# Fitting an antibody to a charged, helical patch on an MmcQ/YjbR protein

How do you bind a surface where exposed hydrocarbon sits among lysines, glutamates and polar side chains? Covering the hydrocarbon is favorable, but every polar group that loses its water needs a new partner. That was the problem posed by a largely helical site on an MmcQ/YjbR family DNA-binding protein from Lactobacillales.

The target sequence: MSNRKIIALIFEKDEKLMINLKLKPQHGELMRSRNGVYPGYHMNKTHWNTITVNKTDVSKNELINMIRESDKLTQ

The starting antibody Fv: VH: EVQLVQSGAEVKKPGESLKISCKGSGYIFTDSPIGWVRQMPGKGLEWMGMILPENSATRYSPSFQGQVTISADKSITTAYLQWSSLKASDTAMYYCARLADLDLPIVFDPWGQGTLVTVSS VL: DIVMTQTPLSSPVTLGQPASISCRSSQSIEDDDGDNYLSWLQQRPGQPPRLLIYKGSNRASGVPDRFSGSGAGTDFTLKISRVEAEDVGVYYCMQDLYVPYTFGGGTKVEIK

This is the structural model for those sequences.
């Protein structure tokens, strides 16, 4: 977490490690075409996306960039 | 300084293939989706779809799904719109636009200058 | 699909007088943060579209302050406080909250 805000939520569900990240709606629309990327679990679905970290085709570099975006959007 | 420069006008016959291009400069090309917009002669604007150049993820308007292919080559900062078999009804102006910026809240800025595609016997 | 309805279809205006363009969406394009995903574009004759207003009310860089956007939810307005000759063209609203992204039918502004 950065500062006084929630940049990312990390949790376990159905024995999968998951992270919720805030993205611009357009970026989220594109990323949800990837395996393991879903509309945000228990978050508003226009901005928040859930990634199953161990069961996704999203690369580590892509995930880092998504975390940086979530940081900027939650300022 | 951010620019999108499109390939030149095309005159084609029905059944021919075509691939037009949109080259971005002055920003981090892979950070922003590129969208394609059709404007039929004398008509309004229609969103066709978009691509995220970093991973080539695409979304299409239902009206254009299966009609065109959107692709990108991030090594030369270029997005593409292509048809495998043109129809006369594909005669239109085609624009690319940067849909979102990673760092800024702006959308649909800038637009390319347009590529006129004319399909006639 | 979200339908964007613009009125009027044509707006002939005397130089120096105001113009007002309405855009209504068939459902709300306001997100949970209160942001409205409504842009206004200008297309001058023979030119590509140009962003004027984003997120309902924010002027893009280089856009004169005689252009202003207002509204929220489903009801949006573009105003030109004093129309100049260079403002002739077609104005479009558009939404980019929900795929497919959609445009209004356009409003032609012309000098009478």
């Amino acid at each position: 977490m950065s500062n006084r805000k929630i940049i990312a939520l990390i949790f376990e569900k159905d024995e999968k490690l998951m992270i919720n990240l805030k993205l611009k709606p357009q970026h989220g629309e594109l990323m949800r075409s990837r395996n393991g990327v879903y509309p945000g679990y228990h978050m508003n679905k226009t901005h928040w996306n859930t990634i199953t970290v161990n069961k996704t085709d999203v690369s580590k570099n892509e995930l880092i960039n998504m975390i940086r975006e979530s940081d900027k959007l939650t300022q | 300084e951010v620019q999108l420069v499109q390939s030149g006008a095309e005159v084609k016959k029905p059944g021919e293939s075509l691939k037009i291009s949109c080259k971005g400069s002055g920003y981090i090309f892979t950070d922003s989706p590129i969208g394609w917009v059709r404007q039929m002669p004398g008509k309004g604007l229609e969103w066709m779809g978009m691509i995220l150049p970093e991973n080539s993820a695409t979304r299409y308007s239902p009206s254009f799904q299966g009609q065109v292919t959107i692709s990108a080559d991030k090594s030369i900062t270029t997005a593409y719109l292509q048809w495998s078999s043109l129809k006369a009804s594909d005669t239109a102006m085609y624009y690319c636009a940067r849909l979102a910026d990673l760092d800024l809240p702006i959308v649909f800025d800038p637009w390319g200058q347009g590529t006129l595609v004319t399909v006639s016997s | 699909d979200i339908v964007m309805t613009q009125t009027p279809l044509s707006s002939p205006v005397t130089l120096g007088q105001p113009a007002s363009i309405s855009c209504r969406s068939s459902q709300s394009i306001e997100d949970d943060d209160g942001d409205n995903y409504l842009s206004w574009l200008q297309q001058r004759p023979g030119q590509p579209p140009r962003l004027l207003i984003y997120k309902g009310s924010n002027r893009a860089s280089g856009v004169p302050d005689r252009f202003s956007g207002s509204g929220a939810g489903t009801d949006f307005t573009l105003k030109i406080s004093r129309v100049e000759a260079e403002d002739v063209g077609v104005y479009y609203c558009m939404q980019d909250l929900y795929v497919p992204y959609t445009f209004g039918g356009g409003t032609k502004v012309e000098i009478k």

All structures and binding effects here were computed, and it would take experiments to confirm them. Numbering runs sequentially along each chain. Antibody residues carry a VH or VL label, and unlabelled residues belong to the target.

In the starting model, CDR-H1 and CDR-H2 gathered around L30, CDR-H3 ran past K24, and the VL loops reached P25, Q26 and H47. Each trial was compared with the baseline, meaning the best design up to that point.

## VL D32S

VL D32S appeared inconsequential for predicted binding. The CDR-L1 aspartate had rested against N44, which the smaller serine only grazed. That contact seemed to be worth little, and the starting design remained the baseline.

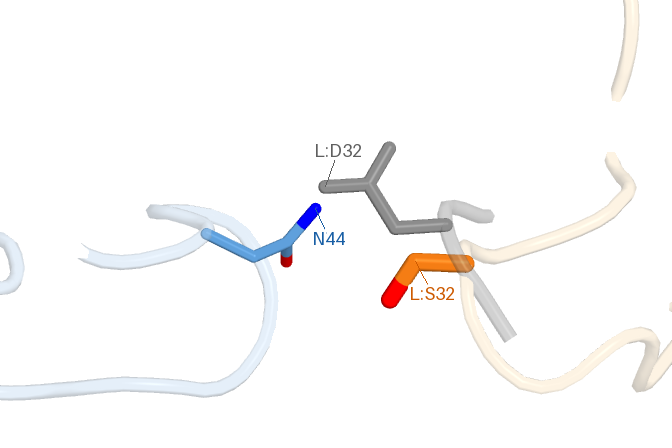
VL D32S beside target N44, with the old side chain in gray, the new one in orange and the target in blue. Here and below, any dashes link polar atoms that lie close in one sampled model; a bond that most other predictions lack is treated as absent in the text.

## VH L52T + VL Y37L

Once VH L52T + VL Y37L was introduced, the antibody became a weaker binder in the prediction. VH L52 had leaned on L30, while VL Y37 had covered P25 and hydrogen-bonded to H47. Threonine offers less hydrocarbon and leucine has no hydroxyl, so either could have hurt, but no reliable pose emerged. Both were dropped.

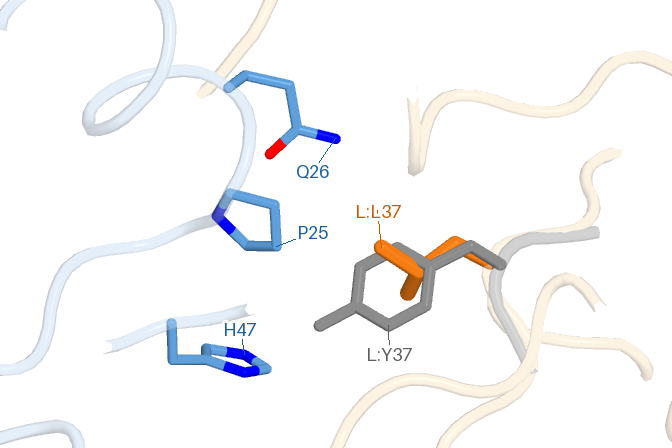
VL Y37L with target P25, Q26 and H47.

## VH D101E + VH D103E

Predicted binding after VH D101E + VH D103E was, tentatively, unchanged. Each CDR-H3 acid grew by one methylene and kept its role: VH E101 made the backbone hydrogen bond to K24, and VH E103 the salt bridge with K72. Some added packing against K72 brought no evident benefit, and the baseline stood.

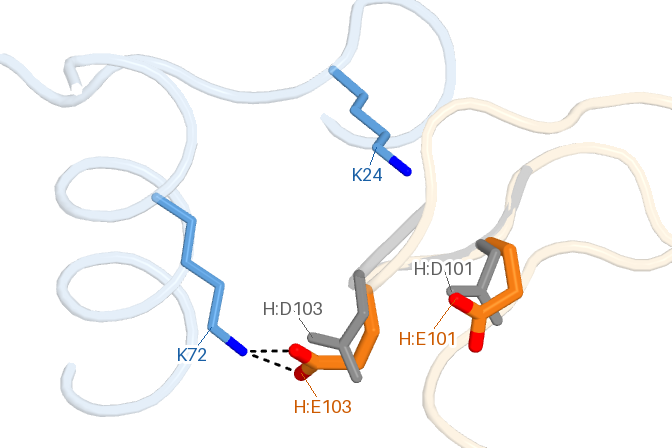
VH D101E + VH D103E with target K24 and K72.

## VH M50Y + VH D101Q

According to the prediction, the VH M50Y + VH D101Q variant bound worse than the baseline. The methionine had lain against L30, and the aspartate had made a backbone hydrogen bond to K24. The variant could not be placed with confidence, so its contacts offered no explanation, and the pair was set aside.

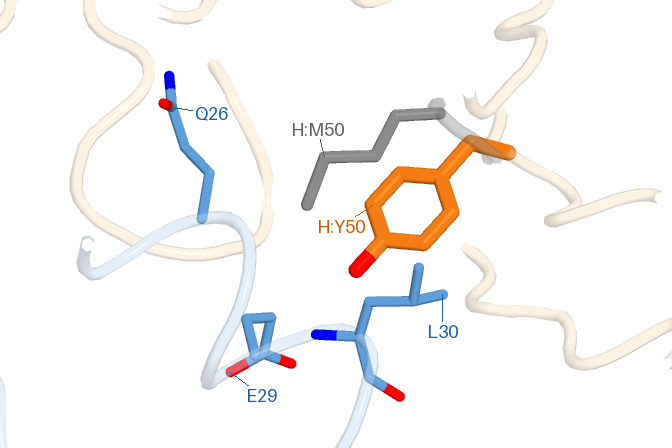
VH M50Y with target Q26, E29 and L30.

## VH L52A + VH A100D

With VH L52A + VH A100D, modelled binding weakened. The first substitution trimmed a leucine that touched L30, and the second put a charge where alanine had skimmed K24 and Q26. Lost packing or a poorly solvated carboxylate might have been responsible, though the pose was too uncertain to tell. Neither was kept.

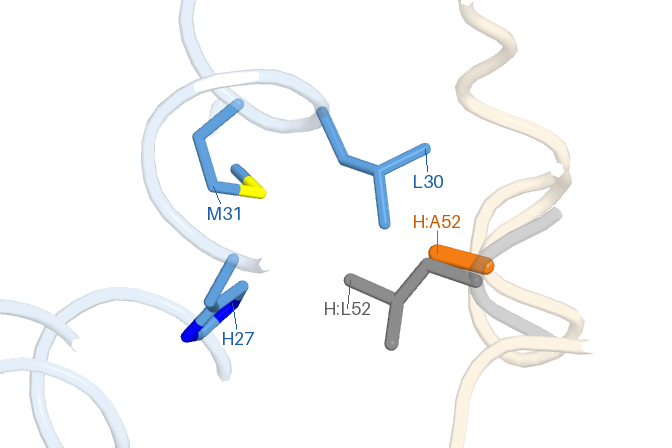
VH L52A with target H27, L30 and M31.

## VH D101Q

As a result of VH D101Q, predicted affinity was gained. The backbone hydrogen bond to K24 persisted, and neighboring VH A100 settled against Q26, suggesting a small adjustment of the loop. This variant became the baseline. It also cast suspicion on VH M50Y in the earlier pair, where a rigid ring may have fitted less well than flexible methionine.

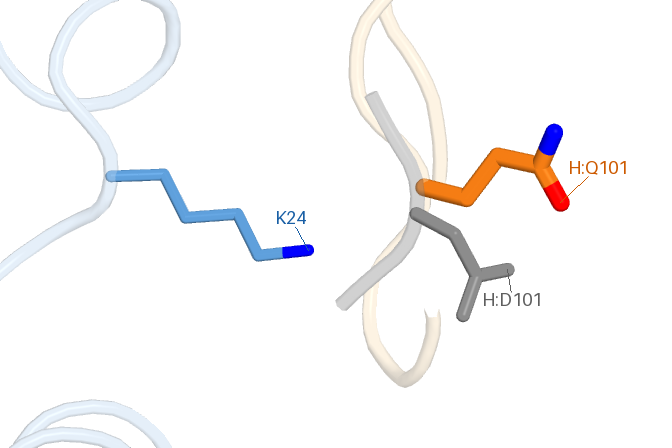
VH D101Q beside target K24.

## VH P105I + VH I106Y

VH P105I + VH I106Y appeared strongly beneficial to predicted binding. VH I106 had made no lasting contact, whereas the tyrosine lay against K24, Q26 and H27 and made a backbone hydrogen bond to Q26. VH Q101 also gained packing and a hydrogen bond with K24, although VH A100 let go of Q26.

A broad aromatic ring plausibly suited this run of long and flat side chains. VH position 105 only brushed K24 before and after, but removing proline could have freed the loop, so the credit belonged to the pair. Both entered the baseline.

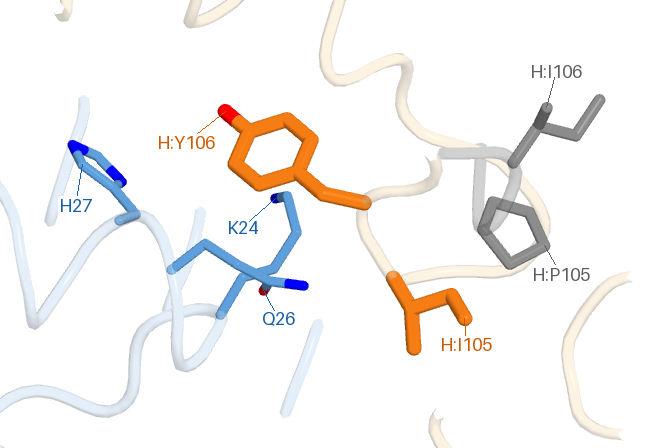
VH P105I + VH I106Y with target K24, Q26 and H27, the old binder laid onto the new pose.

## VH A57D + VL D32Q

Once VH A57D + VL D32Q was introduced, the antibody became a much weaker predicted binder. VH position 57 traded packing on L30 for a hydrogen bond to S33, and VL position 32 switched its hydrogen bond from N44 to H47. The pose shifted, separating VH M50 from Q26 and L30 and breaking the bond from VH N55 to E62. The new polar contacts apparently could not repay those losses, and the pair was rejected.

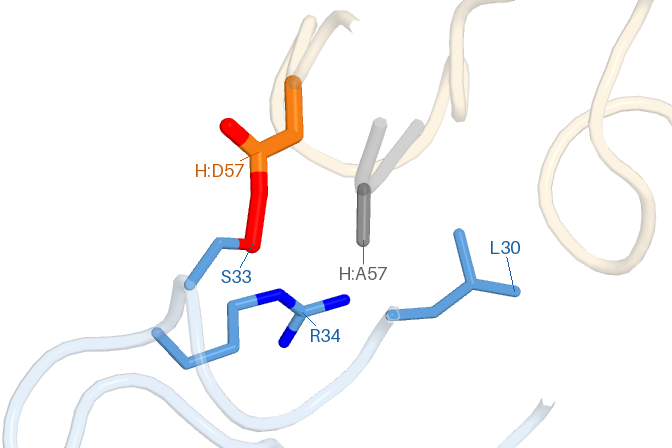
VH A57D with target L30, S33 and R34.

## VH Q101W + VH Y106N

Computed binding after VH Q101W + VH Y106N was sharply, if tentatively, reduced. Both original residues had engaged K24, and the tyrosine had also covered Q26 and H27. Tryptophan may have crowded the site, or asparagine left it underfilled, but there was no dependable pose to inspect. The baseline stayed.

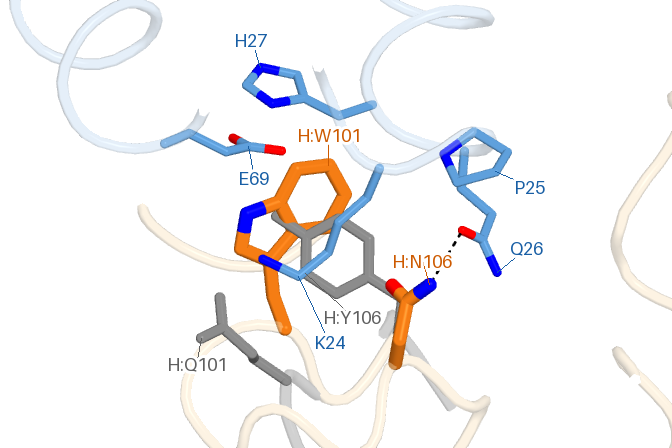
VH Q101W + VH Y106N with target K24, P25, Q26, H27 and E69.

## VH M50L + VH I51V

According to the prediction, the VH M50L + VH I51V variant bound less well than the baseline. Methionine had spanned Q26 and L30, but leucine reached only L30, and valine lost the isoleucine's faint touch there. The antibody shifted, taking VH P33 and VH A57 off L30 while forming hydrogen bonds elsewhere. Shape seemed to matter even among hydrophobic residues, and neither substitution was retained.

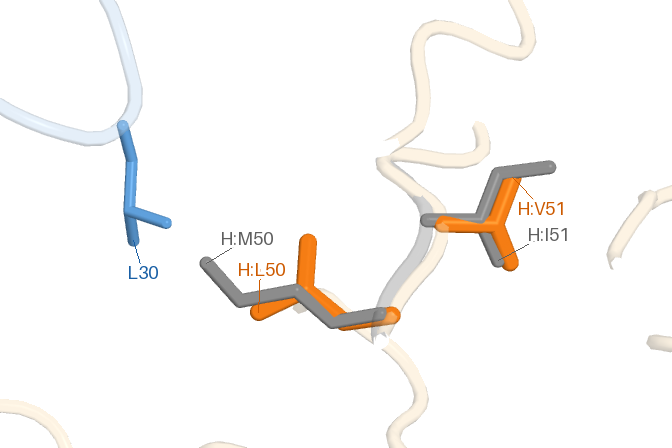
VH M50L + VH I51V near target L30, the old binder laid onto the new pose.

## VH Q101D + VH I105V

With VH Q101D + VH I105V, predicted binding improved. Aspartate kept the packing against K24 and replaced a hydrogen bond with a salt bridge, while valine, like isoleucine, hardly met that lysine. Both were carried forward.

Why had glutamine been preferred earlier? Perhaps the loop containing VH Y106 now positioned the acid to pair with K24, which it had not done at the start. The valine could also have contributed, since the two were not separated.

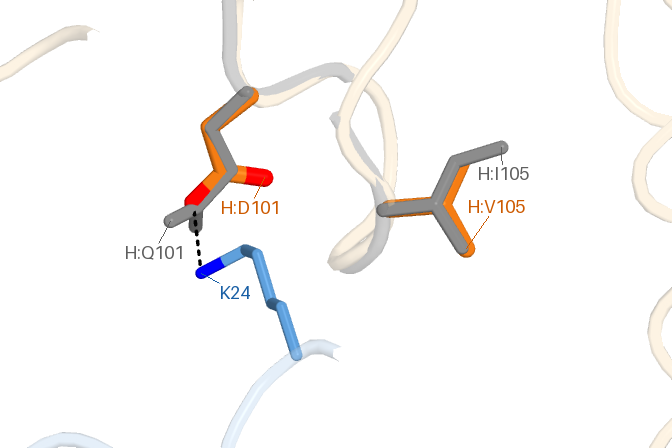
VH Q101D + VH I105V beside target K24.

## VL D32R + VL Y37D

As a result of VL D32R + VL Y37D, a great deal of predicted affinity was lost. Arginine touched N44 without the former hydrogen bond, and aspartate gave up the tyrosine's packing on P25. Uncovering the proline was a plausible cost, since its ring pairs well with aromatics, but so was reversing a charge in this acidic loop. The pair was discarded.

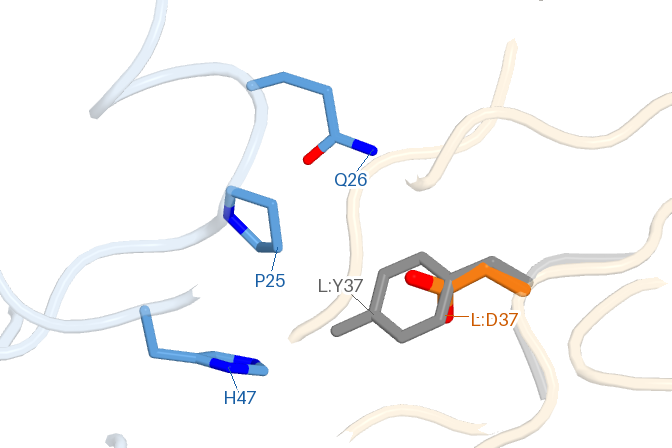
VL Y37D with target P25, Q26 and H47.

## VL Y101R

VL Y101R appeared detrimental to modelled binding. In CDR-L3, arginine preserved the tyrosine's contact with Q26 and added a salt bridge to E29. However, VH R59 lost its own bridge to E29, and VL L97 came off P25. The new charge seemed merely to displace an existing partner, so the tyrosine stayed.

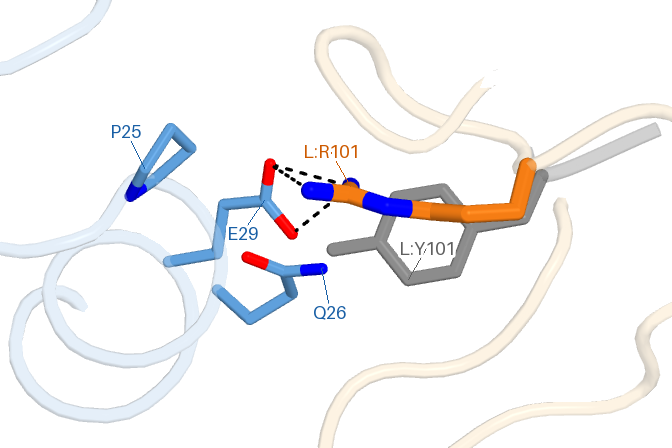
VL Y101R with target P25, Q26 and E29.

## VH L99N

Once VH L99N was introduced, the antibody became a weaker binder in the model. Leucine had pressed against Q26, while asparagine found no stable contact, and VH Y106 slipped off H27. Even a polar target residue apparently benefited from a nonpolar neighbor of suitable shape. The baseline kept its leucine.

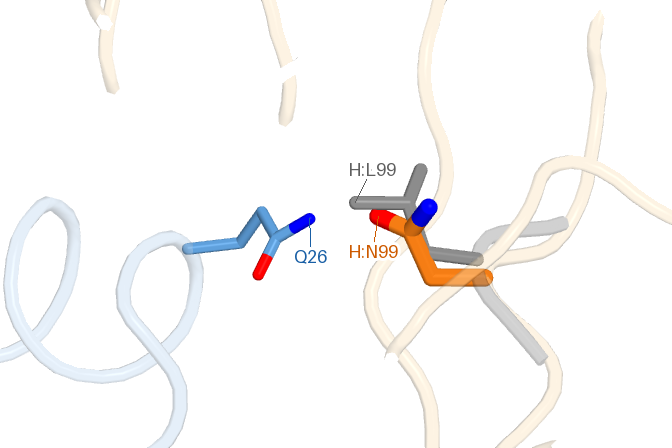
VH L99N beside target Q26.

## VH L52V + VH D101L

Predicted binding after VH L52V + VH D101L was, tentatively, far weaker. VH L52 had lightly touched H27, L30 and M31, and valine grazed only L30. At VH position 101, leucine lost both the packing and the salt bridge with K24, which paired with VL D31 in a shifted pose. Removing the lysine's polar partner was a likely cost, though it was not isolated. Neither substitution survived.

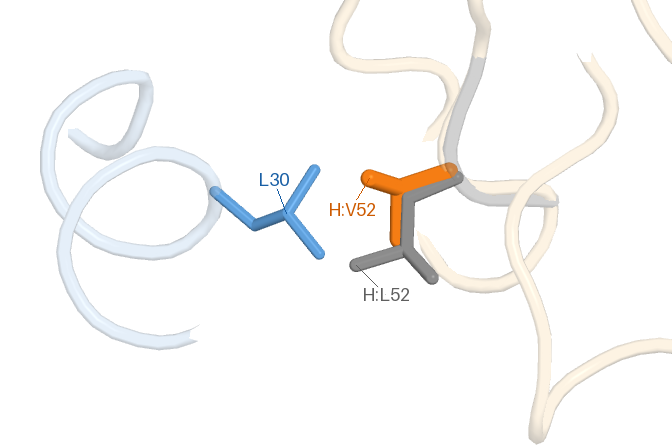
VH L52V near target L30, the old binder laid onto the new pose.

## VH A57Y + VL Y101L

According to the prediction, the VH A57Y + VL Y101L variant bound far worse than the baseline. Where alanine had met L30, tyrosine also reached M31 and R34 and hydrogen-bonded to E62. Meanwhile, VH N55 lost its packing on R34, and VL L101 scarcely reached Q26, which the old ring had covered. These losses may have outweighed the additions, and the baseline held.

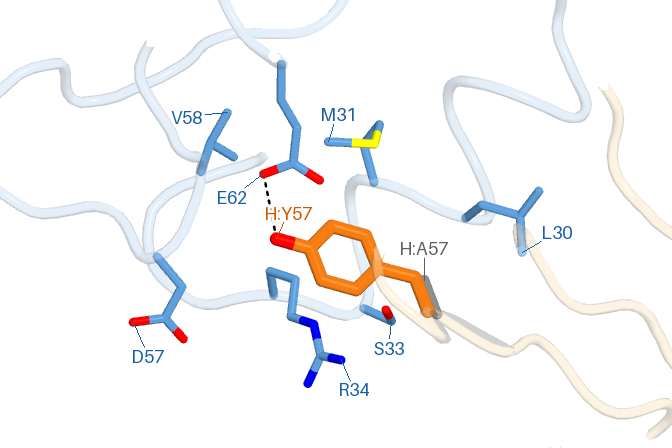
VH A57Y amid target residues including L30, M31, R34 and E62.

## VH A57Y

With VH A57Y alone, predicted binding weakened. Tyrosine gave up the alanine's contact with L30 for M31 and R34, and VH N55 again lost R34. The ring seemed too bulky for this corner and was not adopted. The milder decline suggested that VL Y101L had added harm of its own in the previous trial.

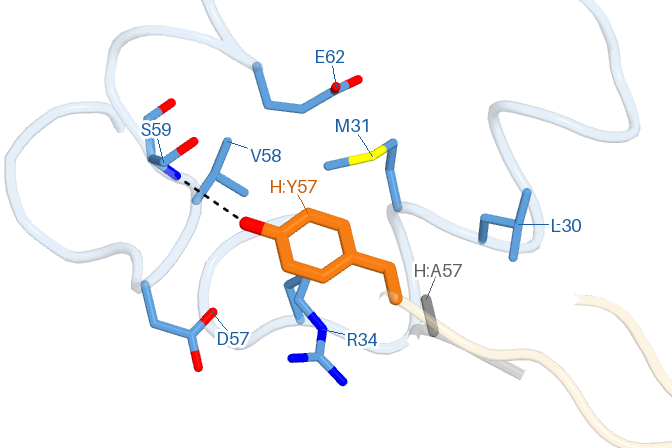
VH A57Y with nearby target residues, among them L30, M31 and R34.

## VH E54Q + VL Y98H

As a result of VH E54Q + VL Y98H, predicted affinity was neither gained nor lost. Glutamine removed a negative charge close to E62 and only skimmed E62 and N65, while histidine, like tyrosine, stayed at the fringe of T46. The repulsion may have been mild, or its relief offset as VH Y106 lost H27. The baseline was unchanged.

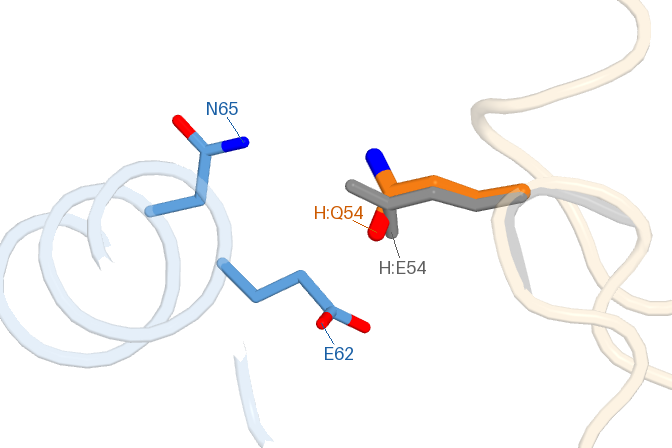
VH E54Q with target E62 and N65.

## The final design: VH P105V + VH I106Y

The best design overall came from the VH Q101D + VH I105V trial. Because VH position 101 had returned to aspartate, it differed from the start only by VH P105V + VH I106Y. Its predicted binding was far better than the start's, and its interface was modelled with moderate confidence.

Its sequence: VH: EVQLVQSGAEVKKPGESLKISCKGSGYIFTDSPIGWVRQMPGKGLEWMGMILPENSATRYSPSFQGQVTISADKSITTAYLQWSSLKASDTAMYYCARLADLDLVYVFDPWGQGTLVTVSS VL: DIVMTQTPLSSPVTLGQPASISCRSSQSIEDDDGDNYLSWLQQRPGQPPRLLIYKGSNRASGVPDRFSGSGAGTDFTLKISRVEAEDVGVYYCMQDLYVPYTFGGGTKVEIK

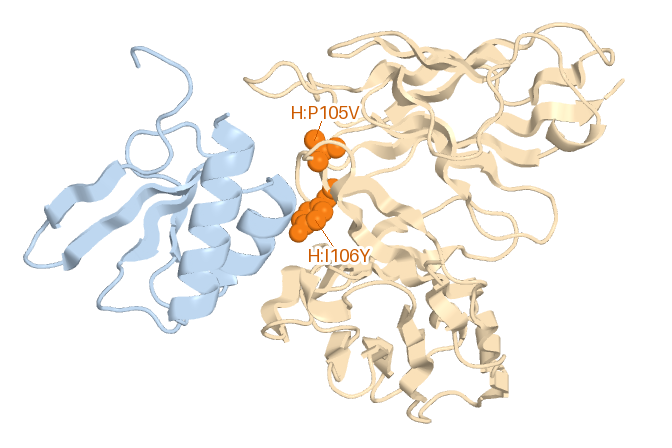
The whole final complex, with the target in pale blue, the binder in pale orange and the side chains that differ from the start as orange spheres.

So what did this target want? The predictions favored close coverage of the stretch from K24 to H27: tyrosine at VH 106 together with valine or isoleucine at VH 105, leucine at VH 99, and tyrosines at VL 37 and VL 101. Beside K24 they favored a polar residue at VH 101, with a salt-bridging aspartate in the best loop. Around L30, they preferred flexible VH M50, nonpolar VH L52 and small VH A57. Several of these preferences rested on paired substitutions.

Charge pairs completed the modelled interface, VH R59 with E29 and VL D33 with R4 and K22, although neither position was varied. VH 54, VH 103, VL 32 and VL 98 tolerated mild changes. The predictions argued against bulk or charge beside L30, against shrinking the residues that covered P25 and Q26, and against adding a salt bridge that took another residue's partner.